# Changing an antibody Fv against a glyoxalase from Amycolatopsis

Target glyoxalase: MFLNSLDHYNIETDNLGSTVSFYRDVLGMTLGDRPALEVKGAWLCIAGHAVVHVNEVGENRVARTGPIDHVAFEAQDFEGLCRRLDELRIPYDTVDSRPRLPLRQVYVFDPNLIRLELNFRGD

Starting Fv (heavy chain H: and light chain L:, each numbered sequentially): VH: EVQLQESGPGLVKPGGSLSLSCAASGFTFSDNKMSWVRQTPERGLEWVAYISLTGAAYYAPSTVKGRFTVSRDNAKNTLYLQMNSLTSEDTAVYYCAAKGSTLPGILVYWGQGTLVTVSS VL: DIQMTQSPASLSASVGDRVTITCRASENVRYFVAWYQQKPGKSPKLLVYNANKLQEGVPSRFSGSGSGTDFSLTISSLQPEDFATYYCQHYMLPPRTFGSGTKLEIK

Here is the predicted structure of the unmutated complex.
Amino acid sequence: MFLNSLDHYNIETDNLGSTVSFYRDVLGMTLGDRPALEVKGAWLCIAGHAVVHVNEVGENRVARTGPIDHVAFEAQDFEGLCRRLDELRIPYDTVDSRPRLPLRQVYVFDPNLIRLELNFRGD
Amino acid sequence: EVQLQESGPGLVKPGGSLSLSCAASGFTFSDNKMSWVRQTPERGLEWVAYISLTGAAYYAPSTVKGRFTVSRDNAKNTLYLQMNSLTSEDTAVYYCAAKGSTLPGILVYWGQGTLVTVSS
Amino acid sequence: DIQMTQSPASLSASVGDRVTITCRASENVRYFVAWYQQKPGKSPKLLVYNANKLQEGVPSRFSGSGSGTDFSLTISSLQPEDFATYYCQHYMLPPRTFGSGTKLEIK
């Protein structure tokens, strides 16, 4: 096998502050130790690994989604996350596949309109 | 079978208040976002508000915000809409609506609608 | 807020005709568009979701198309029961606005 794991995805955004705040303050990621680069940016970590890389680009850039429909994360505490999203007035949708599958999902857009799927298994 | 039943029709004078209710059955009410949609011949369908499964309310912009309050009672499987400071532009048929469990955001189930008339 | 501009406002057609109704979003809503049918005195009925997926029980003469900002609903061979008002709606972000409707009348 040549691949070991999914390492990260990269966001190029004209709104670095809102992007960092979403992943850190809403989703609970931590800021990583990003090397000094010419482009402003941030790394967002889960368990010490930078899974989301963010670069700031010019303010006139139009965000595009391409053929990637969404990015998914394993998540825990479904009710707690829904409560936090509601407290922050962040719109989301839910899907409950129980009892057929032991799975509930939350769909939410980040500030760049990247669709995120949060998967809650057995929680 | 899923059923949504709005409270009966109401007549109120301008500046008045009216409370609507919607009784729900045939699905797990507490797991479902609930919505209010209204309709006039001139403006067609207009989203009014929804309430999340945790009770957080989201409203159409300035036309209804501050005058209308959506709430839910999960023990009674009932959705409510409190309407205050009514004007003739609020005259409409009001529907409650719910999504299906497998598709986010789509209104699959609709009540029969109830007419609210705001007239002198 | 994302606006949905629906056209035409009304349309006259005969049984057997092919009709197309359009809807334009003011911003990119990807595929998050639904179409509803409403007959007089009845509540709306979901026909199409995710731009081009038919709801269960909807006849195959109905089809949806489009993505991004431009969407359409087509009835390939109009039947008597299809004379109704049709609405598009986006559901990408709140407010989840509707188009103004298209009244389809018998000629």

All structures and binding outcomes here are computational predictions, and none has been measured.

## 1. H:D31N+H:K33F+H:A57S

The mutant H:D31N+H:K33F+H:A57S ranks better than the starting design and becomes the running best. In CDR-H1, H:D31 sits close to the like charge of target D96, whereas the neutral H:N31 hydrogen-bonds to it. H:F33 gives up the lysine's salt bridge with target D93 and its hydrogen bond to the Y92 backbone, and packs against Y92 instead. In CDR-H2, H:S57 keeps the backbone hydrogen bond to target R89.

Elsewhere, L:L93 gains contact with target P91, and H:Y58 loses its hydrogen bond to D86. Relieved repulsion and aromatic packing are both plausible benefits, but the changes arrive together and none can take the credit alone.

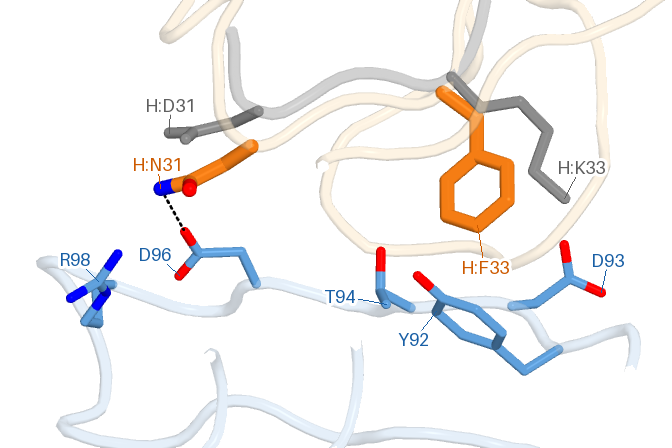
H:K33F and H:D31N near target Y92, D93 and D96, with old side chains in gray, new ones in orange and target residues in blue. In every panel, a dashed line is a polar contact in that particular model; the description keeps to bonds found in a majority of the models.

## 2. H:P104D+L:Y91N+L:L93I

H:P104D+L:Y91N+L:L93I underperforms the running best in silico and is dropped. H:P104, in CDR-H3, rests on target strand residues D93 and V95. Aspartate forms a salt bridge with target R115, but forfeits that packing and brings a negative charge close to D93.

In CDR-L3, L:I93 only grazes target F109, whereas the leucine packs on P91. Neither residue at L:91 holds a target contact. Lost packing and charge repulsion may together outweigh the new salt bridge.

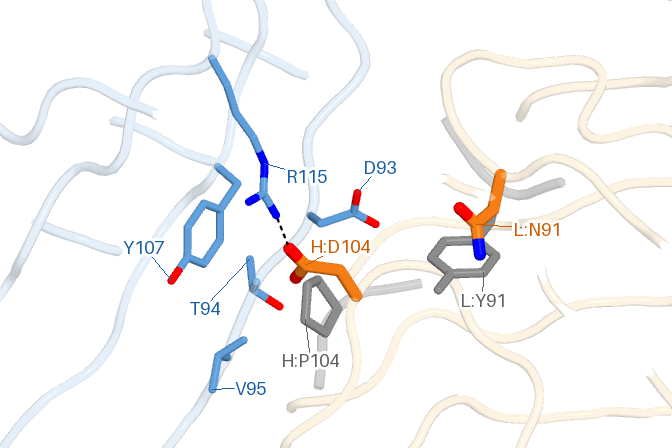
H:P104D and L:Y91N, shown with target D93, V95 and R115.

## 3. H:S57G

With H:S57G, the design ranks better, and this mutant is the new running best. Glycine loses the backbone hydrogen bond to target R89 and hardly meets that residue. The gains appear elsewhere: the adjacent H:Y58 recovers its hydrogen bond to target D86 and adds one to the I90 backbone, while L:L93 picks up F109. Glycine allows backbone angles that other residues disfavor, so it may let CDR-H2 seat the tyrosine more snugly.

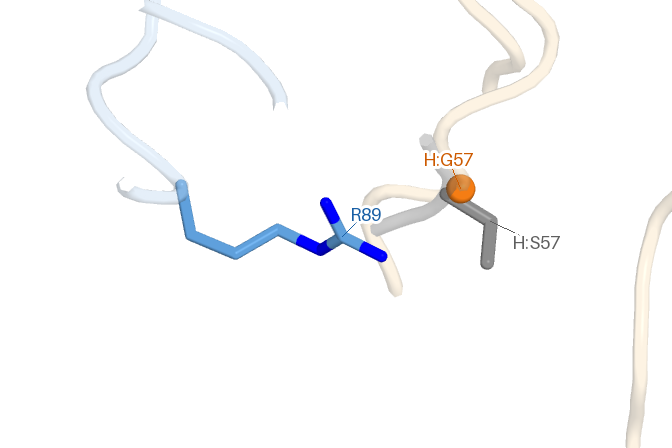
H:S57G beside target R89.

## 4. L:Y31R

L:Y31R ranks about level with the running best and is not kept. The CDR-L1 tyrosine packs on target D69 and hydrogen-bonds to both D69 and R115. Arginine might seem a natural partner for D69, but it settles into no lasting contact, perhaps because the positive R115 is also near. The contacts do not explain why losing the tyrosine costs so little.

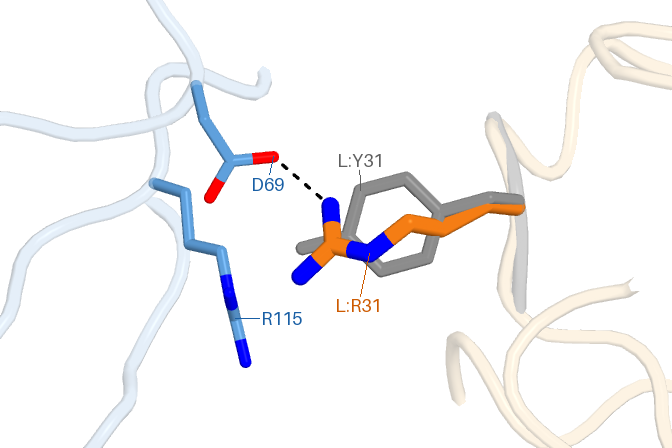
L:Y31R with target D69 and R115.

## 5. H:A56Y+H:Y58D+H:S101H

The mutant H:A56Y+H:Y58D+H:S101H ranks far worse, so the running best stands. H:Y58 spans the end of a target helix and the following loop, hydrogen-bonding to D86 and the I90 backbone and packing on R89 and P91. The short, acidic H:D58 keeps none of this.

H:Y56 retains the alanine's contact with D86 and adds packing and a hydrogen bond to R89. H:H101 preserves the backbone-to-backbone hydrogen bond with target D96. Meanwhile, H:T54 loses target C82 and L:L93 loses P91. Removing H:Y58 is the likeliest cause of the drop, although this mutant does not isolate it.

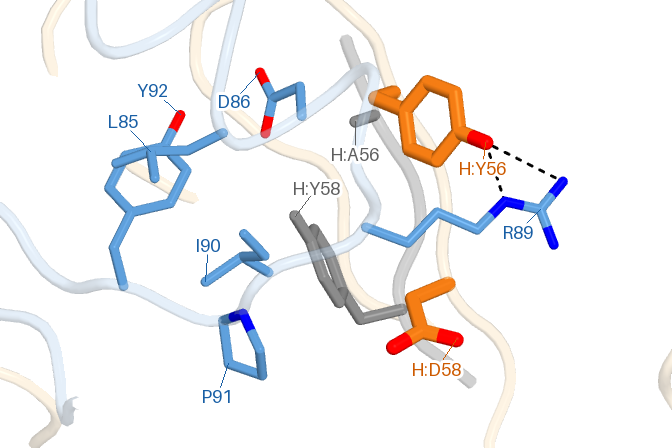
H:Y58D and H:A56Y near target D86, R89, I90 and P91.

## 6. L:N28Y

L:N28Y outperforms the running best in silico and takes its place. The CDR-L1 asparagine only brushes target loop residue R64, while tyrosine reaches far enough to pack against it. Nearby, L:R30 gains packing on target F109. An aromatic ring lies well against arginine's long chain and flat charged tip, which probably accounts for some of the gain.

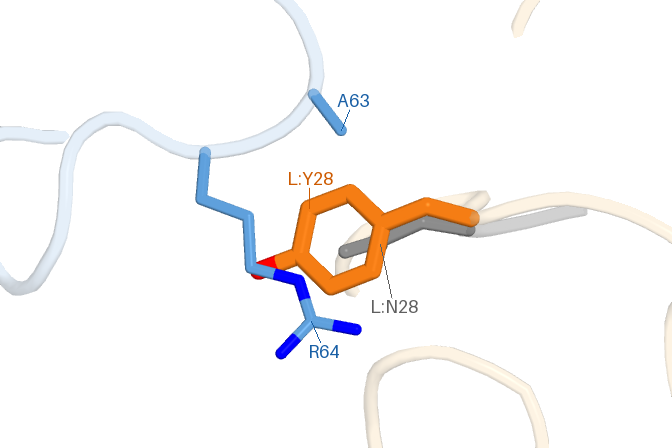
L:N28Y beside target A63 and R64.

## 7. H:S52D

After H:S52D, the design ranks far worse, and the change is discarded. H:S52, in CDR-H2, hydrogen-bonds to target D86. The mutant has no reliably predicted pose, so its contacts cannot be read. A likely explanation is that aspartate replaces a hydrogen-bond donor with a negative charge facing the equally negative D86.

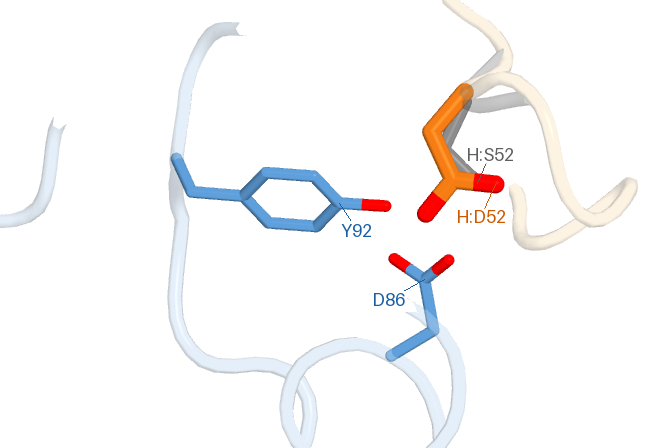
H:S52D laid onto the earlier design's pose, with target D86 and Y92.

## 8. H:K99L

H:K99L leaves the ranking essentially unchanged, and lysine stays. This CDR-H3 residue hydrogen-bonds to the backbone of target T94. Leucine cannot donate that bond and finds no stable contact of its own. The bond seems to contribute little overall, perhaps because water can satisfy the same groups.

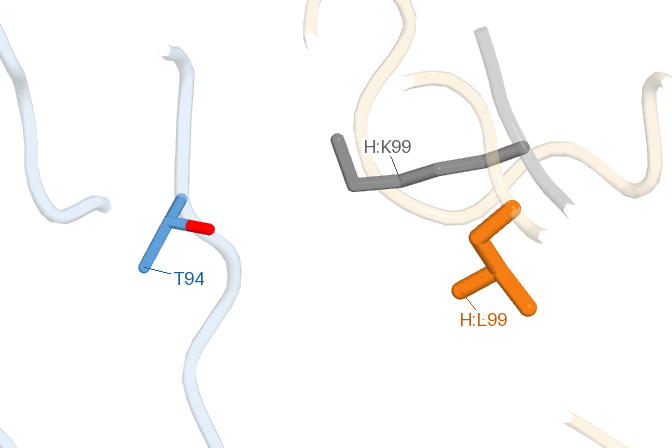
H:K99L near target T94.

## 9. H:N31V

The mutant H:N31V performs much like the running best in silico and is not carried forward. Valine trades the asparagine's hydrogen bond to target D96 for packing on the same residue. Since polar and nonpolar side chains fare alike, that hydrogen bond appears dispensable. Both avoid the starting aspartate's like charge.

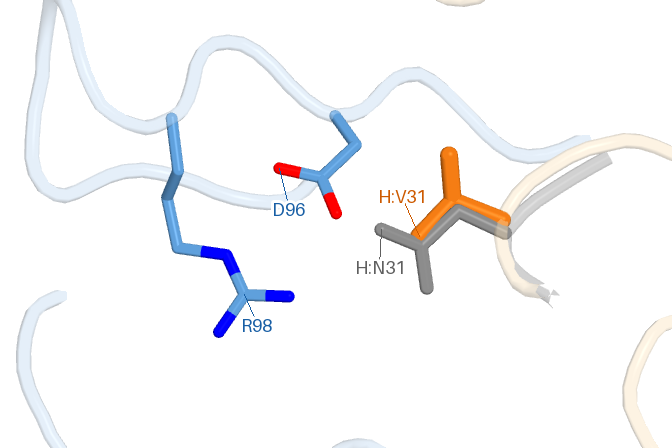
H:N31V with target D96 and R98.

## 10. H:G57Y

H:G57Y ranks worse, and glycine is retained. The new tyrosine packs on target D86 and R89, where glycine offers almost nothing. However, H:Y58 loses its hydrogen bond to the I90 backbone, and both it and L:L93 lose contact with P91. Together with the gain from H:S57G, this suggests that H:57 serves best by letting its neighbor fit.

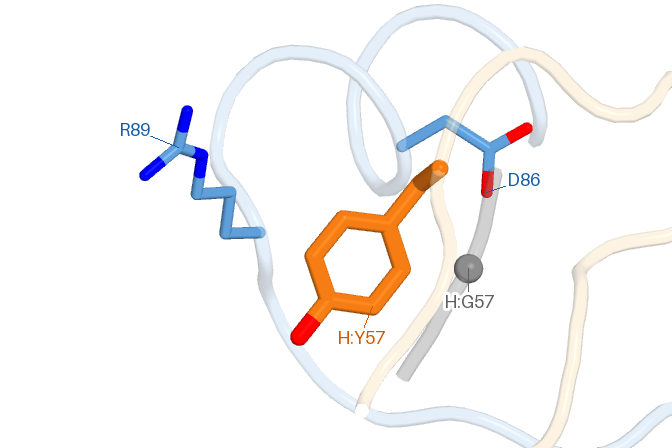
H:G57Y beside target D86 and R89.

## 11. H:N31S+L:Y28N+L:F32Y

Combining H:N31S+L:Y28N+L:F32Y gives a mutant that underperforms in silico and is set aside. H:S31 still hydrogen-bonds to target D96 and also packs on it. In CDR-L1, L:Y32 keeps the phenylalanine's packing on target F109 and R115 and adds a hydrogen bond to R115.

L:N28, however, gives up target R64 and only skims A63. L:R30 also loses F109, and H:P104 loses V95. Undoing the favorable L:N28Y plausibly explains the decline, and the separate effects of the other changes remain unknown.

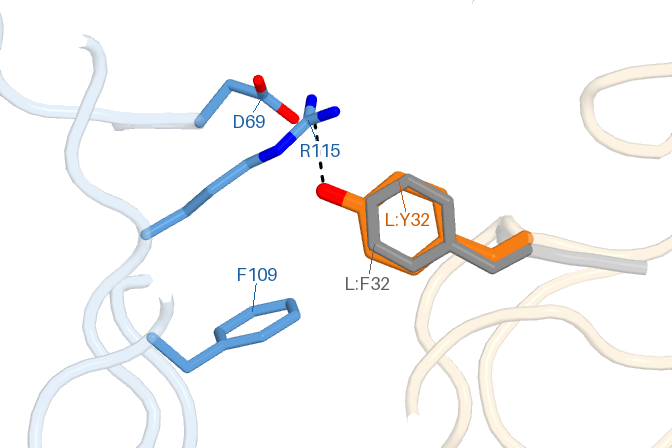
L:F32Y with target D69, F109 and R115.

## 12. H:G105A

H:G105A makes no appreciable difference to the ranking, so the running best is unchanged. Glycine and alanine at this CDR-H3 position both make only glancing contact with target D93. The added methyl group seems to fit without reaching anything useful.

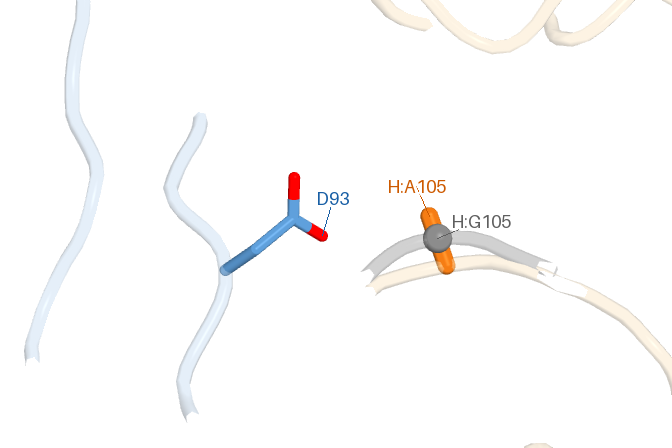
H:G105A near target D93.

## 13. H:T54L+H:G105T+L:Y28N

The mutant H:T54L+H:G105T+L:Y28N ranks worse and is not kept. H:T54, in CDR-H2, packs on target helix residues C82 and D86 and hydrogen-bonds to D86. Leucine packs on C82 and R83 but has no hydroxyl for that bond. H:T105 gains packing on target D93, while L:N28 contacts A63 in place of the tyrosine's R64.

H:Y58 also loses its hold on target P91 and the I90 backbone, and H:S101 loses its backbone bond to D96. Both the missing hydroxyl and the reversal at L:28 could contribute, so H:T54L cannot be blamed alone.

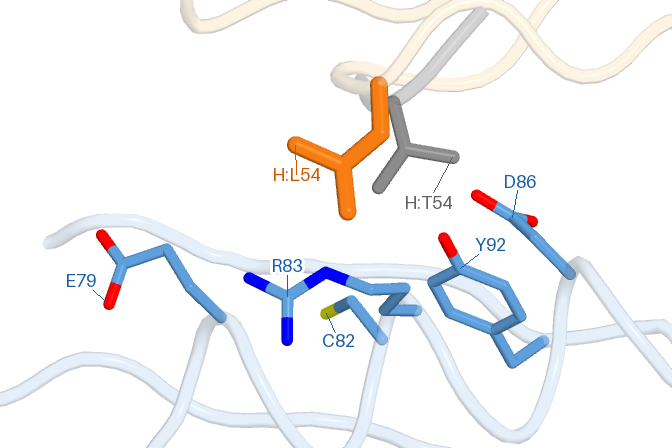
H:T54L with target C82, R83 and D86.

## 14. H:L103M

With H:L103M, the ranking stays about the same, and leucine remains. This CDR-H3 leucine is only at the fringe of target V95, and the more flexible methionine makes no persistent contact. There is apparently little here to lose.

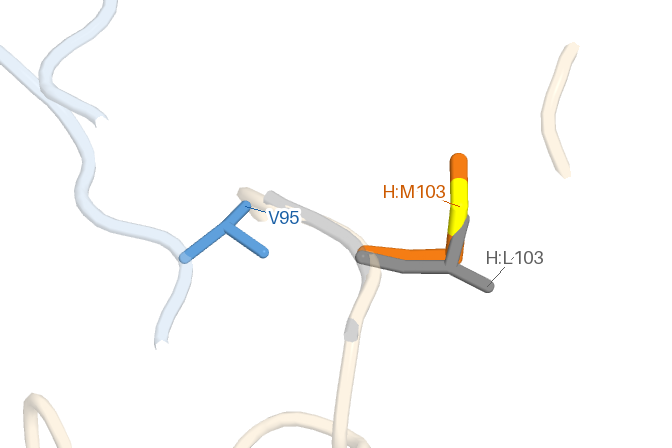
H:L103M near target V95.

## The overall best and what this target favors

The overall best is mutant 6, which carries H:D31N+H:K33F+H:A57G+L:N28Y relative to the start. It ranks far better than the starting design, and its interface is predicted with confidence.

Final Fv: VH: EVQLQESGPGLVKPGGSLSLSCAASGFTFSNNFMSWVRQTPERGLEWVAYISLTGAGYYAPSTVKGRFTVSRDNAKNTLYLQMNSLTSEDTAVYYCAAKGSTLPGILVYWGQGTLVTVSS VL: DIQMTQSPASLSASVGDRVTITCRASEYVRYFVAWYQQKPGKSPKLLVYNANKLQEGVPSRFSGSGSGTDFSLTISSLQPEDFATYYCQHYMLPPRTFGSGTKLEIK

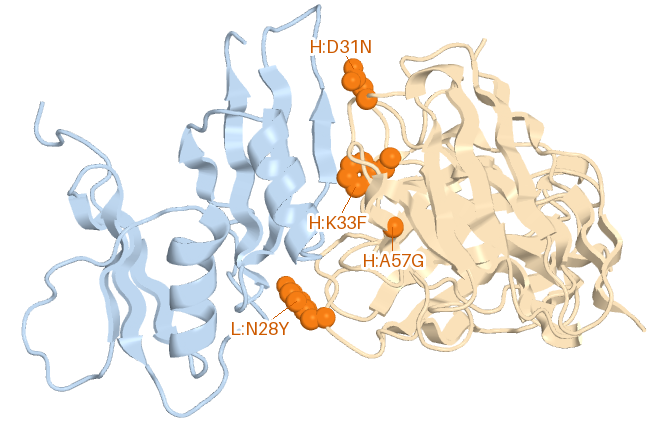
The final complex, with the target in pale blue, the binder in pale orange and side chains that differ from the start as orange spheres.

The predictions favor neutral hydrogen-bond donors around target D86, supplied by H:S52, H:T54 and H:Y58. The ring of H:Y58 also covers the R89–P91 loop and appears to fit best with glycine at H:57. Along target Y92–D96, the preferred design has an aromatic H:F33, a compact H:P104 and an uncharged H:31, with L:R96 forming a salt bridge to D93.

On the light chain, the predictions favor tyrosine at L:28 against target R64. L:F32, L:M92, L:L93 and L:P94 provide nonpolar packing across target P91, F109 and L113, though their individual contributions are untested. L:31, H:99, H:103 and H:105 each tolerate the single change tried there, without benefit.

The predictions argue against aspartate facing target D86, most clearly at H:52, and more tentatively against acidic side chains near D93 or D96. They also disfavor bulk at H:57, where new contacts come at the expense of those made by H:Y58.